The binder covers a surface made of a strand face, its adjoining loops and one side of a helix. The target is a HicB-like antitoxin domain-containing protein from the Terrabacteria group, and the binder is a nanobody, numbered sequentially rather than by an antibody scheme. All structures and outcomes here are computed, and none has been tested experimentally.

Target: MRRFAVVLTPDLQDGGYVVTVPSLPGCVTEGDTVEEALANAKDAIALYLQYLNDKGEVPPLDPQSIVATVEVD

Starting nanobody: QVQLAESGGGLVQPGGSLRLSCSASGGDGEILRTGWYRQAPGKQRELVASIMLVGYDITNYADSVKGRFTISRDNVEKRVYLEMNNLKPEDTAVYYCNAFVGVTKYWGQGTQVTVSS

The two are predicted to dock like this:
Amino acid sequence: MRRFAVVLTPDLQDGGYVVTVPSLPGCVTEGDTVEEALANAKDAIALYLQYLNDKGEVPPLDPQSIVATVEVD
Amino acid sequence: QVQLAESGGGLVQPGGSLRLSCSASGGDGEILRTGWYRQAPGKQRELVASIMLVGYDITNYADSVKGRFTISRDNVEKRVYLEMNNLKPEDTAVYYCNAFVGVTKYWGQGTQVTVSS
């Protein structure tokens, strides 16, 4: 219930990372370091979940996301 | 490629008000988040206010500006606004508009806001 997969993508132009949350469409934030990016992600997720709760929507419970890498020619 | 342009900065007395505007043009991707950051001399750039666009607007504000600043947007004109009221000298900074399209951050060139007696 309290775990959300996050994906940190390096920002090649500005440095740091952009953070996306696969189970929460549109939830995005950033940070200058991995530690900051994860902290900001927790805050962004909390806001998103509060918003869903205020609208009476049920957030995903214990997402079982798998993040994988594939090669393409 | 999204291009962002800020306007509305300037010099104002303490207690005054300013309205910043940011226009977005170009690009094919959907904007997921937009907002305002600021950077004062000798300090790190900090988030002032943001909107996550998830079918409706989820706003967030830095503690230092809550109750004084309001972020809003015009979906039709693709503009983002920052209404700044009760301005204080510590609000003096270059204000940057930004937007997230997917995992790419875009920034404007910045607009100077100066609050002095």

Each variant is compared with the parent sequence, meaning the best design so far. Replacements are always in the binder.

## Variant 1

L32A+R33Q+I58L+K105A may render the binder far less potent than the parent sequence, and the prediction finds no reliable binding mode. In the parent, R33 hydrogen-bonds to target V28 and T29, I58 rests against target Y48 and Y51, and K105 forms salt bridges with target D11, D14 and E30. Losing two positive charges beside an acidic patch is a plausible cause, though neither loss is tested alone.

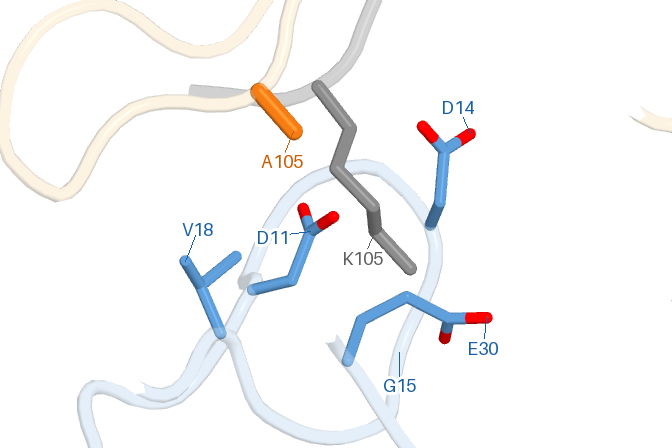
K105A near target D11, D14 and E30, with the old side chain gray, the new one orange and target residues blue. These views use one predicted model apiece and draw its polar contacts as dashes; the text counts only contacts that most of the models share.

## Variant 2

With R33E+V54D+Y56F included, the binder is predicted to fall far short of the parent, with no dependable placement. R33E reverses a charge near target E30, while V54D puts a carboxylate where valine meets target G26 and Y48. Either could be costly. Y56F removes only a hydroxyl from the ring lying against target Y51.

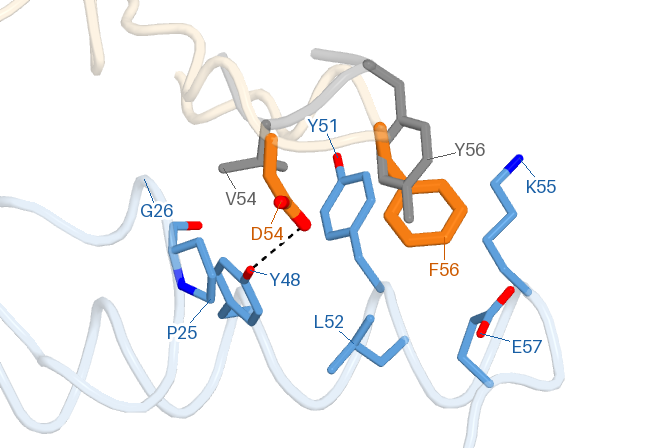
V54D and Y56F near target G26, Y48 and Y51.

## Variant 3

The predicted effect of Y56F+D57S+I58L+F100G is strongly detrimental, and the complex is again unresolved. Three replacements alter CDR2 beside target Y51. The fourth removes the CDR3 ring covering target V18, V28, T29 and E30, probably leaving that strand face exposed.

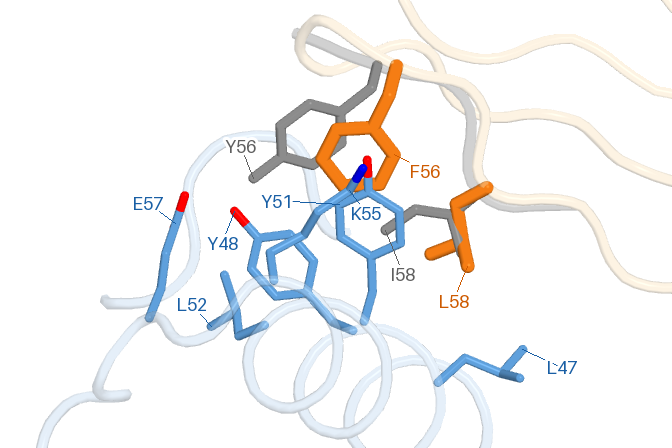
I58L and Y56F, overlaid on the parent's pose, near target L47, Y48 and Y51.

## Variant 4

G55E+F100L+V103T+Y106L may make the binder more potent in the model, so all four carry forward. E55 adds a salt bridge to target K55 where glycine had no lasting contact, although it also approaches the like-charged target E57. L100 still covers target V28, T29 and E30, and T103 still meets target T9, but both give up target V18. Position 106 stays off the interface.

K105 also gains contact with target G16 and Y17. The smaller CDR3 side chains may let the loop settle differently, but the credit cannot be divided.

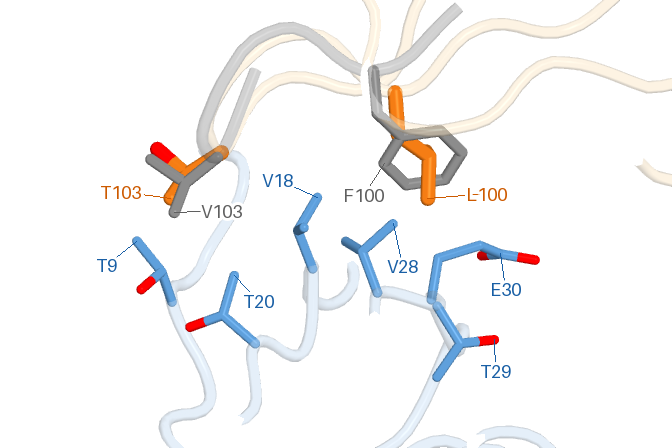
F100L and V103T near target T9, V18, V28 and E30.

## Variant 5

As long as M52I+V101T is included, the binder is expected to underperform the parent badly. M52 in CDR2 reaches target C27, whereas I52 only grazes target G26, V28 and A44. Shorter, beta-branched isoleucine probably cannot follow methionine's path. Position 101 makes no persistent contact in either form.

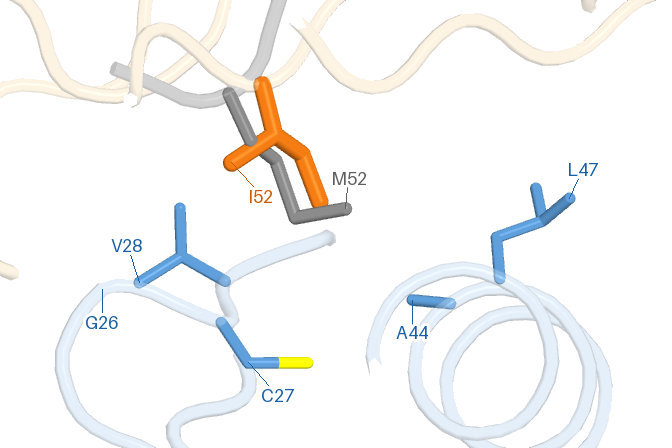
M52I near target G26, C27, V28 and A44.

## Variant 6

The computed effect of M52I+G102E is detrimental. I52 again misses target C27, and K105 loses packing against target D11, G16 and Y17. Position 102 only brushes target V18 before and after, which makes M52I the likelier cause.

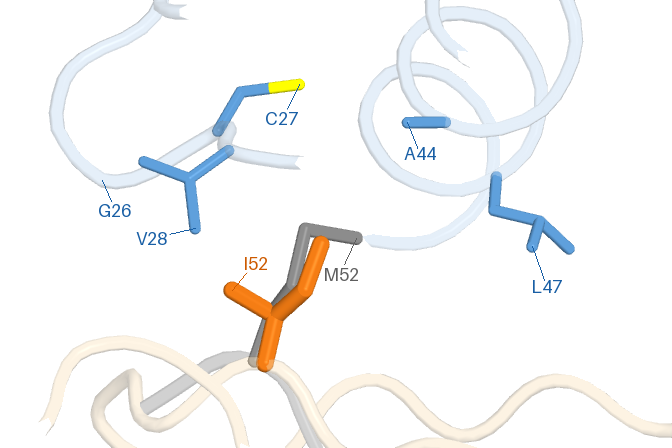
M52I near target G26, C27 and V28.

## Variant 7

T34V+M52I+G102E is predicted to leave the binder less potent than the parent. Position 34 in CDR1 makes no lasting contact with either side chain, and adding valine there does not restore the contact between position 52 and target C27. The backbone hydrogen bond from Y56 to target Y51 also goes.

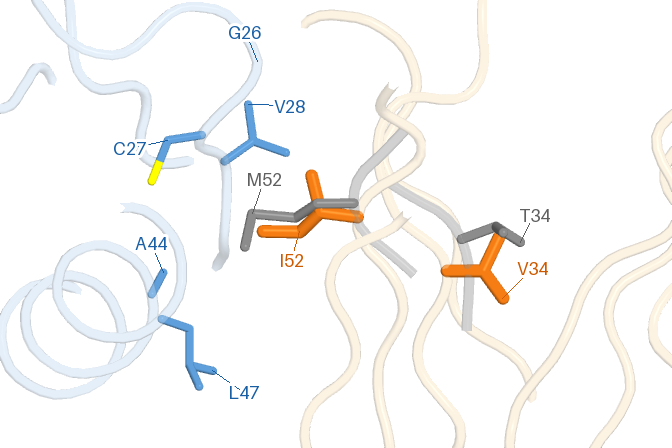
M52I and T34V, with target C27, V28 and A44.

## Variant 8

Carrying R33S+Y56F+G102P+T103S, the binder is expected to trail the parent. S33 loses arginine's hydrogen bond to target T29. F56 stays against target Y51 but loses the backbone hydrogen bond to it, and trades target K55 for L52. S103 no longer sits firmly against target T9, and P102 makes only glancing contact. The shorter side chains at 33 and 103 may leave the strand face too loosely held.

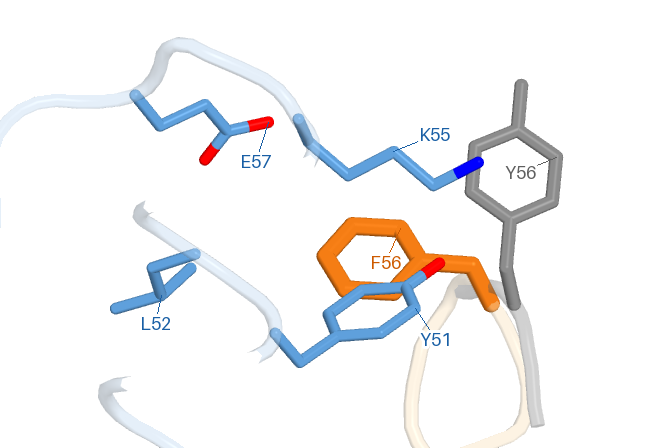
Y56F near target Y51, L52 and K55.

## Variant 9

The modelled effect of M52L+K105D is severely detrimental, with no credible complex. In the parent, K105 forms salt bridges with target E30 and D32 and hydrogen-bonds to the backbone of target G15 and G31. Aspartate would face repulsion there and cannot donate those bonds. M52L may contribute by disturbing the contact with target C27.

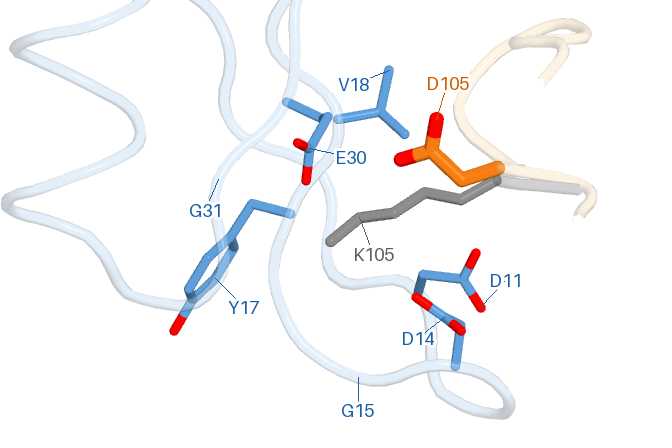
K105D, overlaid on the parent's pose, near target D11, D14 and E30.

## Variant 10

D57G+G102E may render the binder more potent, according to the prediction, and both join the parent sequence. G57 only skims target Y51 and E102 only skims target V18, so direct contacts do not explain the gain. Glycine may give CDR2 useful backbone freedom. Since G102E is tolerated here, M52I looks still more responsible for the earlier losses.

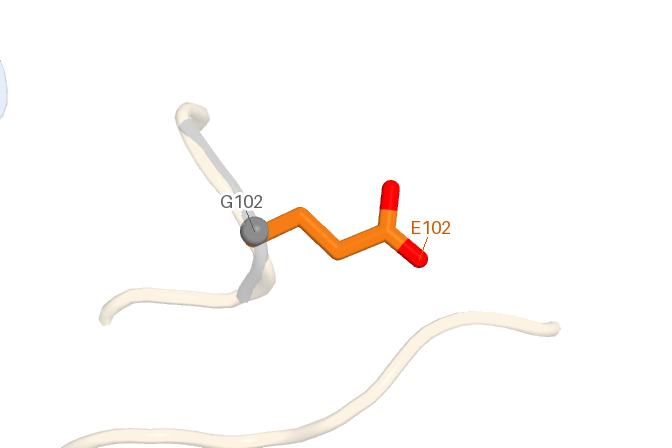
G102E, with no target residue close enough to be drawn.

## Variant 11

With R33E+Y56G included, the binder is predicted to underperform the parent by a wide margin. G56 gives up tyrosine's contacts with target Y51 and K55, and K105 loosens against target D11 and Y17. Position 33 touches the target only lightly either way, but charge acts at a distance, so glutamate near target E30 could be unfavorable.

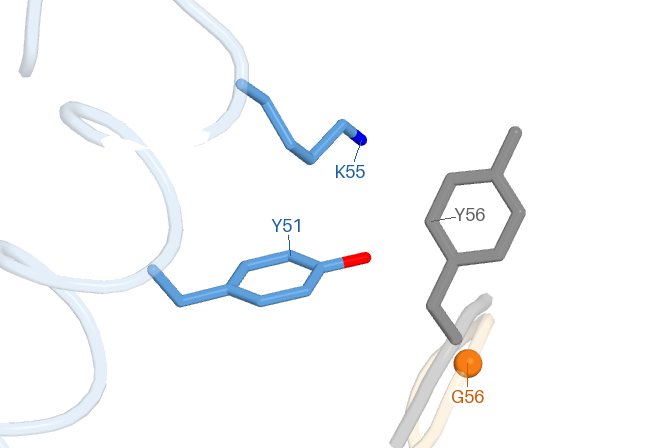
Y56G near target Y51 and K55.

## Variant 12

The expected effect of Y56G+G57D+L100I+V101T is detrimental. G56 again sheds the ring contacts, and G57D undoes an accepted replacement. I100 gains target V18 but lets go of target V28, while T101 touches both lightly. Framework Y37 loses its hydrogen bond to target E30 and T103 leaves target T9, suggesting a poorer fit across the strands.

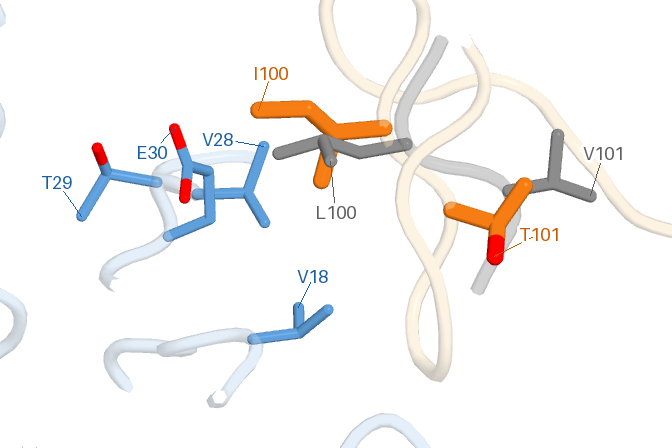
L100I and V101T near target V18, V28, T29 and E30.

## Variant 13

M52Q+Y56L+L100V+T103D may make the binder far less potent, as no trustworthy complex is predicted. Glutamine brings a polar group to methionine's spot against target C27 and A44, valine shortens the cover over target V28, and aspartate adds charge beside target T9. Leucine also replaces the ring against target Y51. Any of these could contribute.

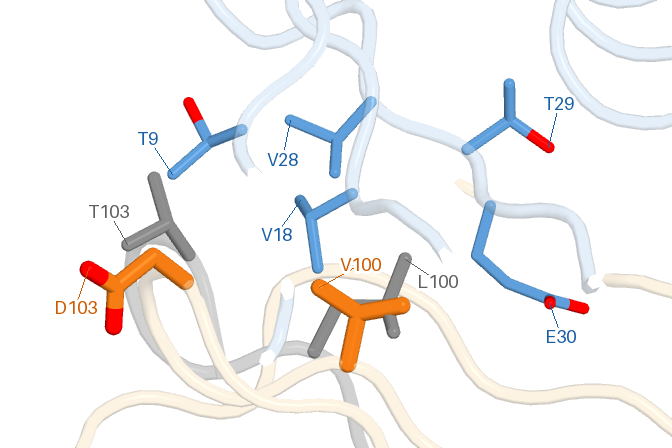
L100V and T103D near target T9, V18, V28 and E30.

## Variant 14

As long as T34V+Y56G+V101T is included, the binder is predicted to outbind the parent, and all three are kept. V34 stays off the interface, T101 lightly touches target V18 and V28, and G56 has no lasting contact. However, E55 now makes the backbone hydrogen bond to target Y51, and E102 settles against target T20.

The tyrosine at 56 is therefore dispensable in this setting, perhaps because the glycine-rich loop can rearrange. That shifts suspicion in variants 11 and 12 toward the accompanying replacements at 33, 57 and 100.

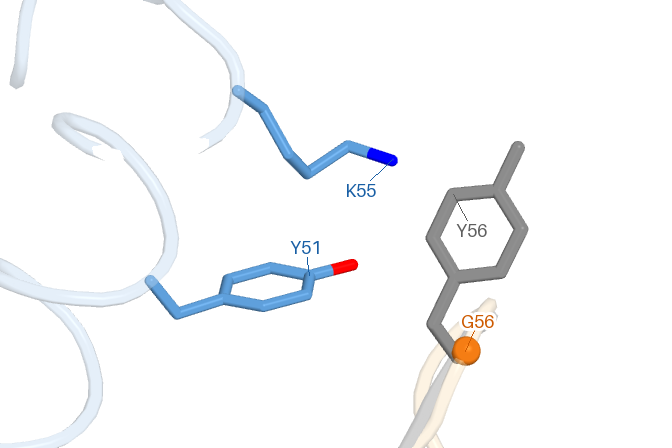
Y56G near target Y51 and K55.

## Variant 15

The predicted effect of R33T+G57V is strongly detrimental, even though T33 gains a hydrogen bond to the backbone of target V28. V57 only grazes target Y51, and the backbone hydrogen bond to that residue moves from E55 to G56. The contacts do not account for so large a drop. Lost positive charge or a stiffer CDR2 might.

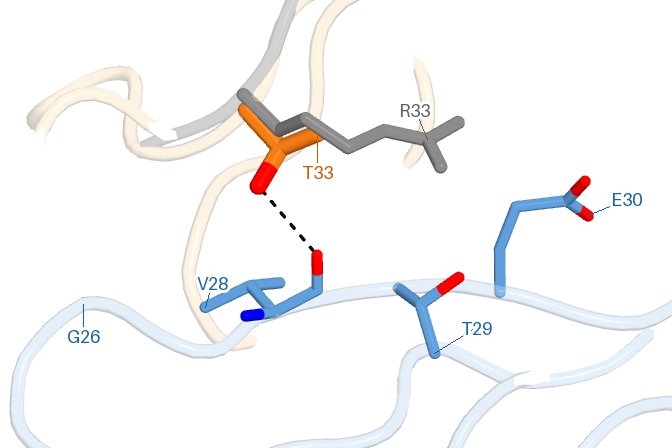
R33T near target V28, T29 and E30.

## Variant 16

L32T+R33Y+E55P+G57P may render the binder much less potent in the model. T32 loses leucine's hold on target V28, which Y33 takes up. P55 lies against target Y48 and Y51 but loses the backbone hydrogen bond, and V54 pulls away from target Y51. Two prolines may restrict CDR2 too much, and the charge at 33 is again missing.

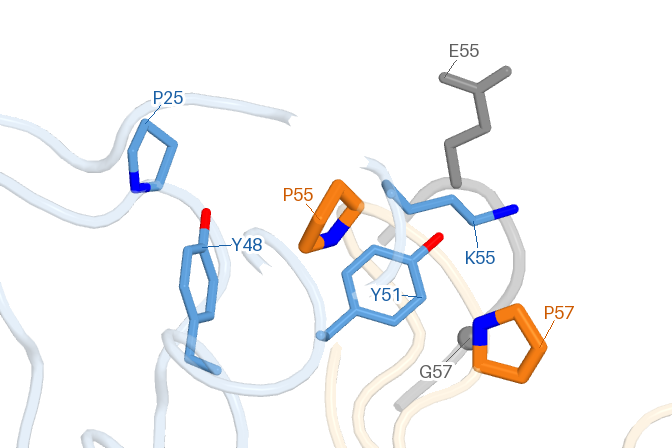
E55P and G57P near target Y48, Y51 and K55.

## Variant 17

With T59V+L100R+K105V included, the binder is expected to fall far behind the parent, and its placement is unresolved. Valine cannot reproduce K105's salt bridges or side-chain hydrogen bonds. Arginine at 100 does not compensate, despite neighboring target E30, and may suit target V28 poorly. T59 has only marginal contact with target L47 to lose.

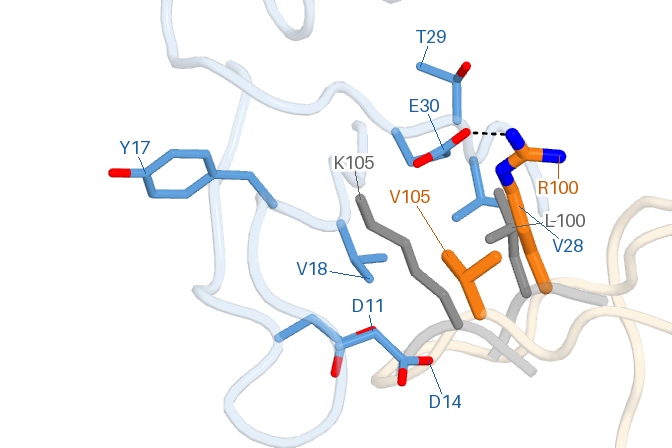
K105V and L100R near target D11, D14, V28 and E30.

## What the predictions favor

The best design is variant 14, which carries T34V+G55E+Y56G+D57G+F100L+V101T+G102E+V103T+Y106L. It has a confidently modelled interface and is predicted to bind far better than the starting nanobody.

Final sequence: QVQLAESGGGLVQPGGSLRLSCSASGGDGEILRVGWYRQAPGKQRELVASIMLVEGGITNYADSVKGRFTISRDNVEKRVYLEMNNLKPEDTAVYYCNALTETTKLWGQGTQVTVSS

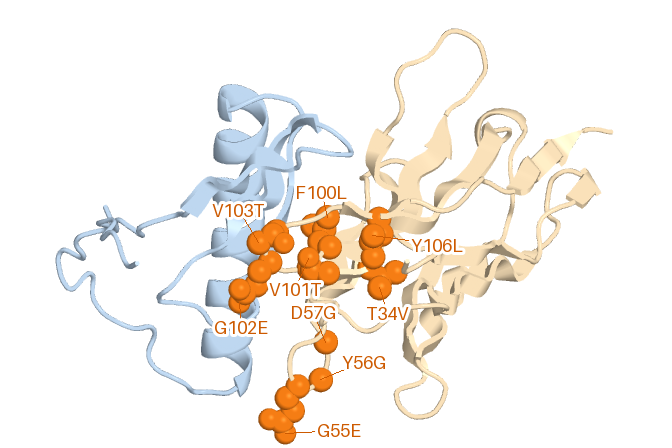
The final complex, with the target pale blue, the binder pale orange and side chains that differ from the start as orange spheres.

At the acidic patch formed by target D11, D14, E30 and D32, the predictions favor lysine at 105, flanked by hydrogen bonds from Y37 to target E30 and from W107 to target D14. Across the strands, they favor leucine at 32 and 100 over target V28, with T103 against target T9 and E102 against target T20.

Toward the helix, the preferred contacts are mostly nonpolar: flexible M52 against target C27 and A44, V54 against target G26 and Y51, and I58 against target L47, Y48 and Y51. E55 contributes a backbone hydrogen bond, and glycines suit 56 and 57.

Every variant comes with several replacements, so single-position advice remains an inference. Even so, the predictions argue against replacing K105, branching at 52, stiffening CDR2, or putting a very small or charged residue at 100. They also favor keeping R33: its final contacts are light, but every variant that replaces it fares worse.